# Tuning an antibody Fv against an Arabidopsis MATH domain

The target is the MATH domain of At3g44790, a MATH and coiled-coil domain-containing protein from Arabidopsis thaliana. The site spans several strands, neighbouring loops and a bit of helix, mixing hydrophobic side chains with basic ones.

Target sequence: YEKFTWVIKNFSSLQSKYINSDKFVIGGCKWFLKGYQNANYLSLFLMVATSKTLPCGWRRYTRFRLTVVNQLSDELSQQRETETWFDQNVVLSGNRHMISLTKLNAKKGGFLVNNEVKIVVEV

Starting Fv: VH: QVQLQESGPGLVKPSQTLSLTCSFSGFSFSTSRVSVGWIRQPSGKGLEWLAHIEWNDSKDYNPSLKSRLTISKDTSKNQVSLKITSVTAADTAVYFCAHGMDNGLIFKYWGQGTLVTVSS VL: DIQMTQSTSSLSASVGDRVTITCRASQSIDDWLNWYQQKPGKAVKLLIYYEDYLASGVPSRFSGSGSGTDYTLTISSLQQEDFATYFCQQGSFDPTTFGQGTKLEIK

Modelled complex:
Amino acid sequence: YEKFTWVIKNFSSLQSKYINSDKFVIGGCKWFLKGYQNANYLSLFLMVATSKTLPCGWRRYTRFRLTVVNQLSDELSQQRETETWFDQNVVLSGNRHMISLTKLNAKKGGFLVNNEVKIVVEV
Amino acid sequence: QVQLQESGPGLVKPSQTLSLTCSFSGFSFSTSRVSVGWIRQPSGKGLEWLAHIEWNDSKDYNPSLKSRLTISKDTSKNQVSLKITSVTAADTAVYFCAHGMDNGLIFKYWGQGTLVTVSS
Amino acid sequence: DIQMTQSTSSLSASVGDRVTITCRASQSIDDWLNWYQQKPGKAVKLLIYYEDYLASGVPSRFSGSGSGTDYTLTISSLQQEDFATYFCQQGSFDPTTFGQGTKLEIK
């Protein structure tokens, strides 16, 4: 299994309600993560970075795990595992309600440390 | 081949509970990671998303209507149900169910819709 | 809630015309914009998802474009079967919302 770590810096100062990670390669496929501050939740999705150029009929079965890391106590991390067929009809997959913003922003809660949020995807 | 069919009462009196059923074929919650959602359309107006339910029984509701909505599924019967309490004339609409992909809110397959009229 | 506005409620065109339907979001969305076709007595059909991806089984005369707040559905050569109402939908933010629709009629 391969992983990518995304550190969102200056989280409380973000001007946009959405932010995307840098692109990364896992399993020979190029991906990126999409994050939305969506009402009372953080939404997180894995997206195929090259899906617009993929041949008609391509498919990739992907089992992946998204983690919002608790930086003070790893056992408190919020983790969701999902599996999907990525194809011409499904170019992103994830969790619309990954973690509540109340929990994410809690003082001394461990998710927001030094104004940073740490997200890990394992494929 | 994926197909969805809505059924409902046609006519409901104000203040009553509206019950809708979506029967589907060509997919199952037991064999695929999908969702089924409900969308409505008042006459001559746009579409309004109401709720959806996922294979793992995760549920999501339109916040403006959440206190009146209950969505449920019966995996063995390939059915999804929606209840709307305390209906008014504003709930008169065509009601659709639709098959959603695991990425949330892309509705690939829709039923033909069922008209519900709220009238005394 | 994000309001999706289709400024044109009705549009008349002839077979063979190039038709453009627009959709505007009340705030920037991250290209998670879908297009649907609705005909009376028929199931609603997905045409375009995530801005410009063509759904399987949809003719290549349909295409999507746009970014940020402004999105467009284009039919490059209108056919008889394309008379319908067209809706946009944003999926980025809760609740998902639809435009009011644009009815495409033949002259």

All structures and binding effects here are predictions, and nothing was measured. Numbering runs sequentially along each chain, without an antibody scheme. Binder residues are labelled heavy or light, and all others belong to the target.

## 1. Heavy G104T

Heavy G104, in CDR-H3, has no steady contact with the target. The mutant ranks higher than the starting design and becomes the current lead. Threonine packs against target L92, so the likely benefit is a small side chain reaching hydrophobic surface that glycine leaves unused.

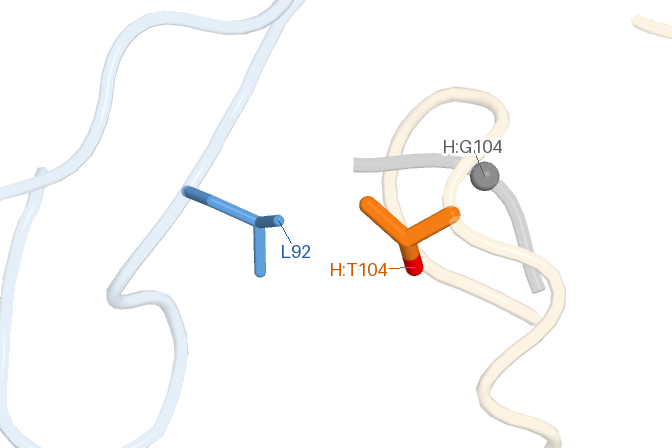
Heavy G104T beside target L92, with the old side chain gray, the new one orange and target residues blue. The close-ups each come from a single predicted structure, whose polar contacts are dashed; only those that persist from model to model count as bonds in the text.

## 2. Heavy K59T/N103Y, light Y49T/Y53M

Heavy K59 grazes target H97, while heavy N103 hydrogen-bonds to the G94 backbone and lies against R96. Light Y49 bonds to the backbone of Q88 and N89, and light Y53 contacts M47, S51, K52 and V91.

The ranking is essentially unchanged, so the lead stays. Heavy Y103 meets T82 and G94, and light M53 meets S51, Q88 and V91, but both threonines make little or no contact. Gains and losses may cancel.

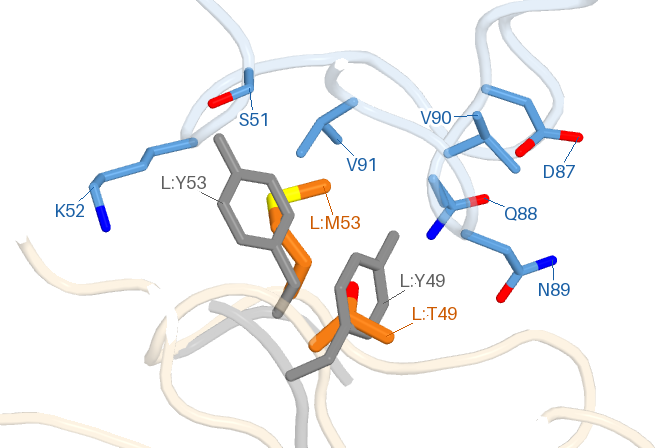
Light Y49T/Y53M with target S51, K52, Q88, N89 and V91.

## 3. Heavy S58I/D102N/N103G

Heavy S58, in CDR-H2, only brushes target H97. In CDR-H3, heavy D102 hydrogen-bonds to S93, and heavy N103 contacts G94 and R96.

This mutant ranks about level with the current lead and is not kept. The isoleucine rests on H97 and heavy N102 pairs backbones with G94, perhaps just offsetting the contacts given up at heavy 103.

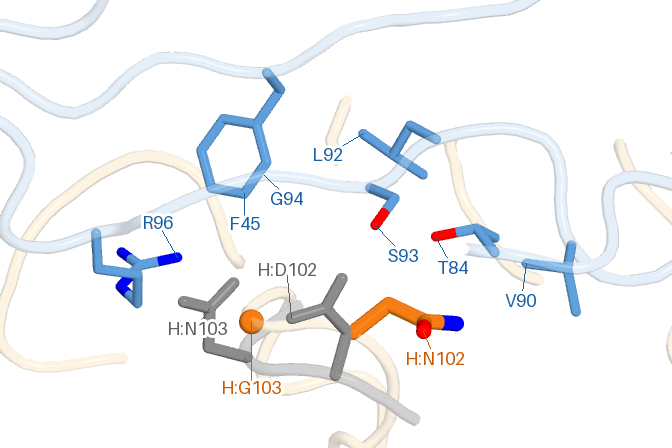
Heavy D102N/N103G near target F45, S93, G94 and R96.

## 4. Heavy N56D/D60Y/N103G

In CDR-H2, heavy N56 has no steady partner and heavy D60 hydrogen-bonds to target H97. Heavy N103 still contacts G94 and R96.

The combination is predicted to bind more tightly, and all three substitutions carry forward. Heavy D56 forms a salt bridge with R80, heavy Y60 packs against R96 and H97, and the heavy G103 backbone bonds to R96. The unchanged heavy D102 also picks up R80, T82 and G94. Better charge pairing around R80 plausibly helps, though no single substitution can take the credit.

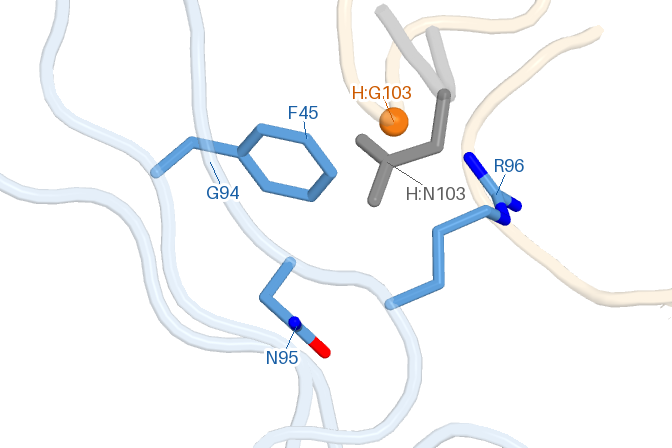
Heavy N103G with target F45, G94, N95 and R96.

## 5. Heavy D102N

Heavy D102 now has a salt bridge to target R80, hydrogen bonds to T82 and S93, and a backbone pairing with G94. With the neutral amide, the design ranks lower. Asparagine only skims T82, S93, G94 and N95. Since the two side chains are nearly the same size, the charge probably holds the loop in place in this lead.

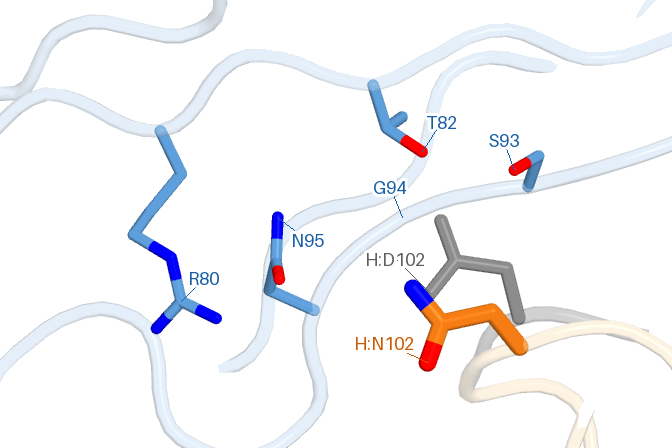
Heavy D102N among target R80, T82, S93 and G94.

## 6. Heavy D102S, light S92D/F93L

Heavy D102 holds the same network around target R80. In CDR-L3, light S92 touches Y36 and bonds through its backbone to R96, while light F93 lies against K17, Y18, Y36 and N38.

The mutant ranks far worse. Light D92 gains a salt bridge to K17, but light L93 reaches only N38, and heavy S102 loses the network. Weakening two loops together probably outweighs the new charge pair.

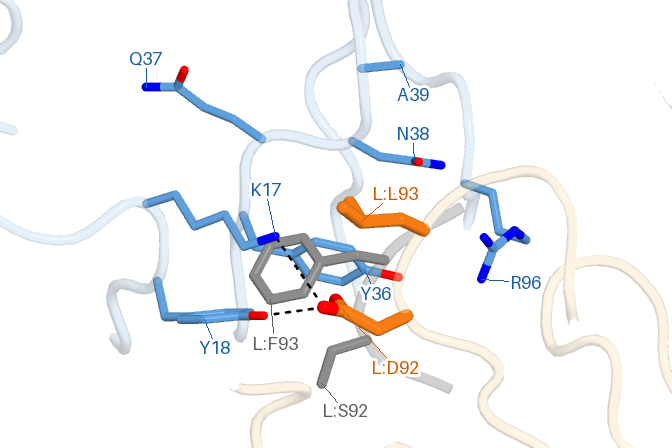
Light S92D/F93L with target K17, Y18, Y36, N38 and R96.

## 7. Heavy K108N, light Y53F/D94L

Heavy K108 rests on target N89, and light Y53 on M47 and V91. Light D94 hydrogen-bonds to N38 and forms a salt bridge with R96.

Predicted binding is much weaker. The complex cannot be modelled with confidence, so there are no new contacts to interpret. Putting leucine into the polar setting of light 94 is a reasonable suspect, but remains a guess.

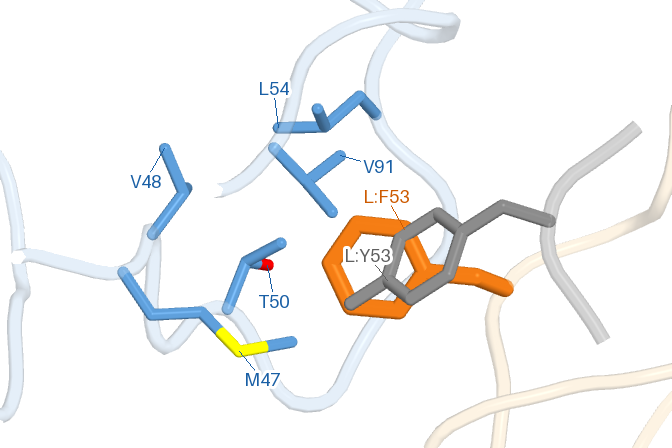
Light Y53F with target M47, V48, T50, L54 and V91.

## 8. Heavy D102T/I106V, light Y49S

Heavy D102 pairs with target R80, and heavy I106 just reaches L92. Light Y49, a framework residue, lies along Q88 to V91 and hydrogen-bonds to that loop's backbone.

This set ranks below the current lead. All three replacements make only glancing contact, and heavy D56 also loses its bridge to R80. The cost likely comes from losing charge pairing and packing with too little in return.

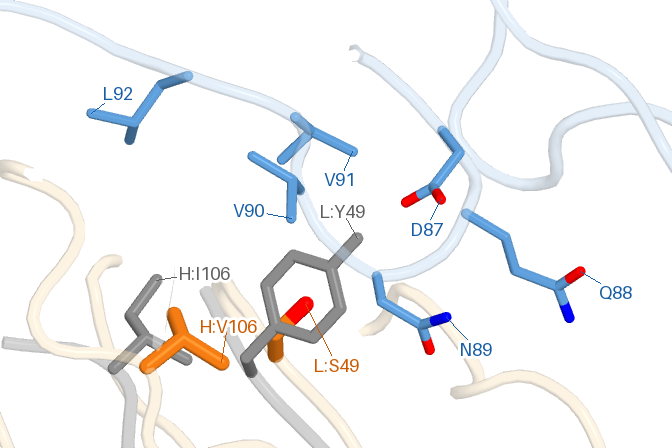
Light Y49S and heavy I106V along target D87 to L92.

## 9. Heavy E54W/S58I/D102N, light S92F

Heavy E54 and heavy S58 have no steady contacts. Heavy D102 holds its network around target R80, and light S92 touches Y36 and R96.

The mutant ranks slightly higher and becomes the current lead, with a shifted pose. Heavy W54 packs against R96 and H97, heavy I58 against Y41 and H97, and light F92 against Y36 and F45. Heavy R33 gains hydrogen bonds to E81, T82 and N95, while the R80 salt bridges disappear. Heavy D102N was unfavorable alone, so the added packing appears to compensate for it.

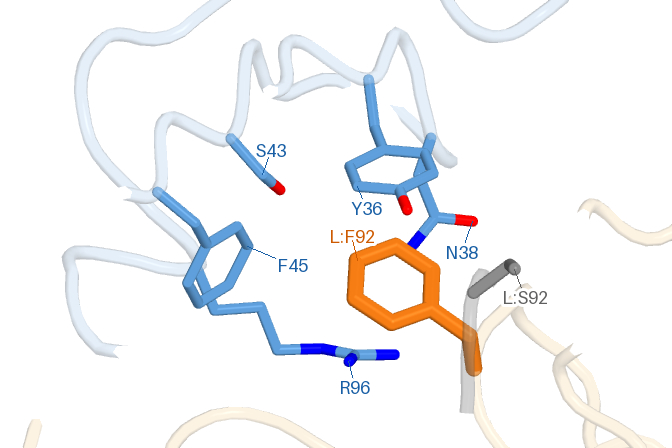
Light S92F beside target Y36, N38, S43, F45 and R96.

## 10. Light F92L/F93S/D94S

Light F92 covers target Y36 and F45, light F93 meets K17, Y36 and N38, and light D94 engages N38 and R96. Replacing all three ranks far lower. Leucine touches Y18 and Y36 but misses F45, and the serines hardly reach the target. CDR-L3 seems to suffer from losing aromatic packing and its salt bridge together.

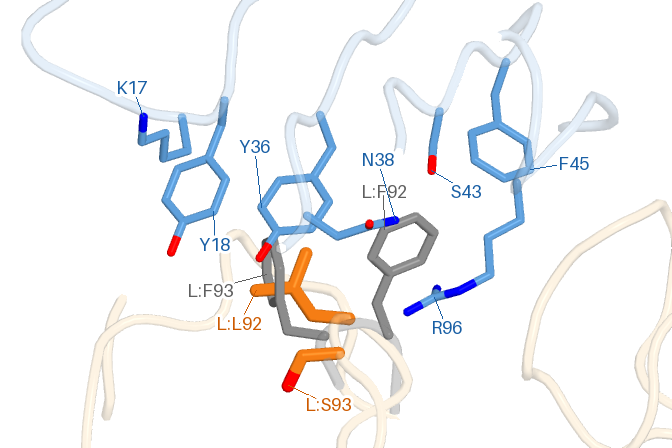
Light F92L/F93S with target K17, Y18, Y36, N38 and F45.

## 11. Heavy R33G/W54E, light F92D/F93I

Heavy R33, in CDR-H1, hydrogen-bonds to target E81, T82 and N95, and heavy W54 lies on R96 and H97. The two light phenylalanines share Y36.

The design is predicted to bind more weakly, and its pose moves. Heavy E54 bridges to R80 and light D92 to K17, while heavy G33 bonds only to T82 and light I93 touches only N38. The new salt bridges apparently cannot replace the lost rings and hydrogen bonds.

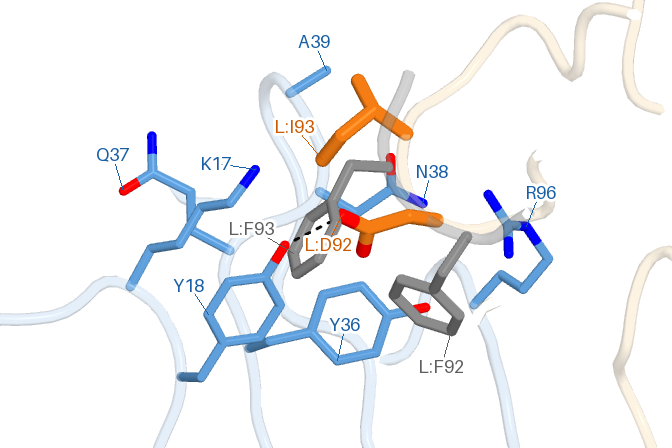
Light F92D/F93I near target K17, Y18, Y36, N38 and R96.

## 12. Heavy G103E, light D30I/Y53Q/F92Q

The heavy G103 backbone bonds to target R96. Light D30, in CDR-L1, forms a salt bridge with K34 and contacts Y18 and Y36. Light Y53 meets S51, K52, N89 and V91, and light F92 covers Y36 and F45.

The result ranks much worse. Heavy E103 adds contact with R96, but light I30 offers only packing, light Q53 is nearly detached, and light Q92 misses F45. These light-chain losses are the likely cause, though their shares cannot be separated.

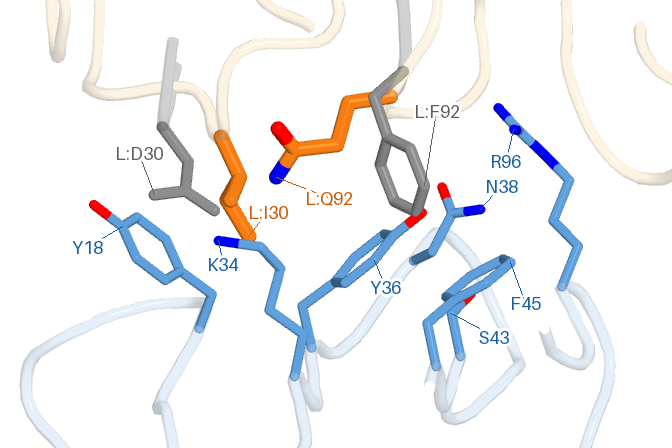
Light D30I/F92Q with target Y18, K34, Y36, F45 and R96.

## 13. Light D94S

Light D94 bonds to target N38 through both backbone and side chain, and pairs its charge with R96. This single substitution ranks lower. Serine retains the backbone bond to N38 and hydrogen-bonds to R96, but the salt bridge and the side-chain bond to N38 are gone. That suggests the carboxylate itself matters here.

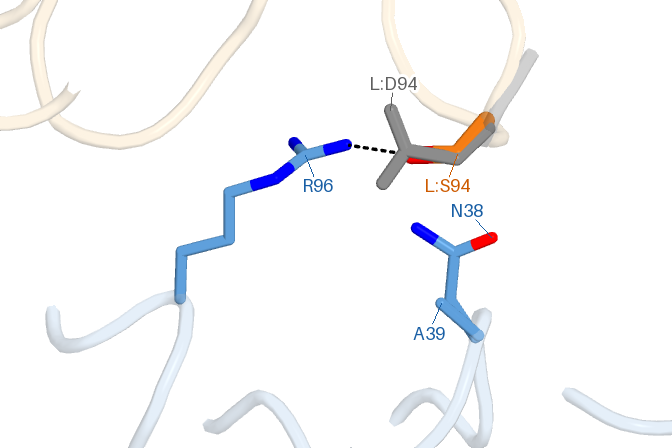
Light D94S beside target N38, A39 and R96.

## 14. Heavy I58R, light Y49I/F92G

Heavy I58 sits against target Y41 and H97, light Y49 contacts N89 and V91, and light F92 covers Y36 and F45.

Weaker binding is predicted, with a change of pose. Heavy R58 lands close to the like-charged R80, light I49 touches N89 without a hydrogen bond, and light G92 makes only backbone bonds. Repulsion and lost packing may both contribute, even though heavy D56 regains R80.

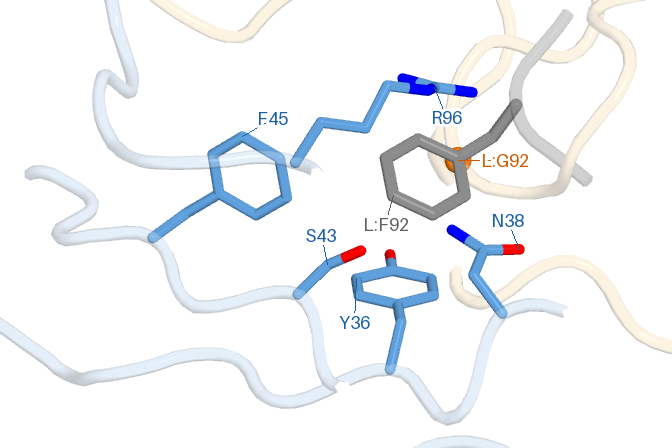
Light F92G with target Y36, N38, S43, F45 and R96.

## 15. Heavy I58S, light F92N/F93P/D94S

Heavy I58 contacts target Y41 and H97, while light 92 to 94 span K17, Y36, N38, F45 and R96. The mutant ranks far below the current lead. No reliable binding geometry emerges, so new contacts cannot explain the result. Light D94S is unfavorable alone, and removing both rings while adding a backbone-restricting proline plausibly compounds it.

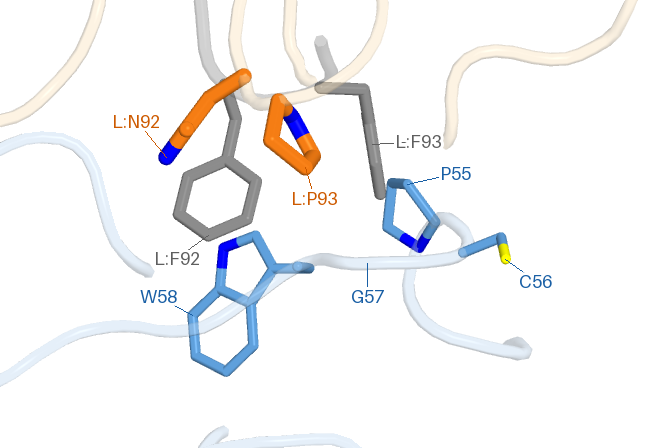
Light F92N/F93P with target P55, C56, G57 and W58, the old binder overlaid on the new pose.

## The resulting design and what the target wants

The best design is mutant 9, which ranks far higher than the start and has a confidently predicted interface. It carries heavy E54W/N56D/S58I/D60Y/D102N/N103G/G104T and light S92F.

Final Fv: VH: QVQLQESGPGLVKPSQTLSLTCSFSGFSFSTSRVSVGWIRQPSGKGLEWLAHIWWDDIKYYNPSLKSRLTISKDTSKNQVSLKITSVTAADTAVYFCAHGMNGTLIFKYWGQGTLVTVSS VL: DIQMTQSTSSLSASVGDRVTITCRASQSIDDWLNWYQQKPGKAVKLLIYYEDYLASGVPSRFSGSGSGTDYTLTISSLQQEDFATYFCQQGFFDPTTFGQGTKLEIK

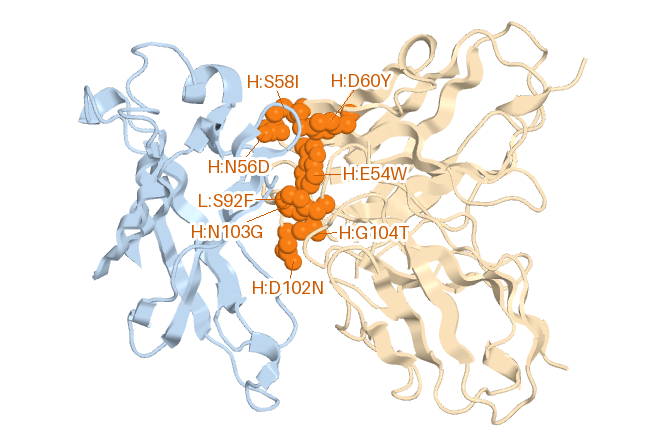
The whole final complex, with the target pale blue, the binder pale orange and side chains that differ from the start as orange spheres.

The predictions favor a CDR-L3 with aromatic rings at light 92 and 93, covering the surface around target Y36 and F45, followed by aspartate at light 94 to engage N38 and R96. A single substitution supports the aspartate, whereas the evidence for the rings comes from combinations. Alongside them, light W32 covers Y36 and L92, light D30 pairs with K34, and acids at light 51 and 52 pair with K52. Tyrosines at light 49, 50 and 53 gather around V91.

On the heavy chain, the predictions favor threonine over glycine at 104 and, as a group, bulky side chains at 54, 58 and 60 near target Y41, R96 and H97. Heavy R33 adds hydrogen bonds around T82. Heavy 102 depends on context: aspartate is preferred while it reaches R80, but asparagine is tolerated in other combinations.

The changes to avoid, by these predictions, are stripping the CDR-L3 rings, even for a salt bridge to target K17, neutralizing light 94, and possibly placing a positive charge beside target R80.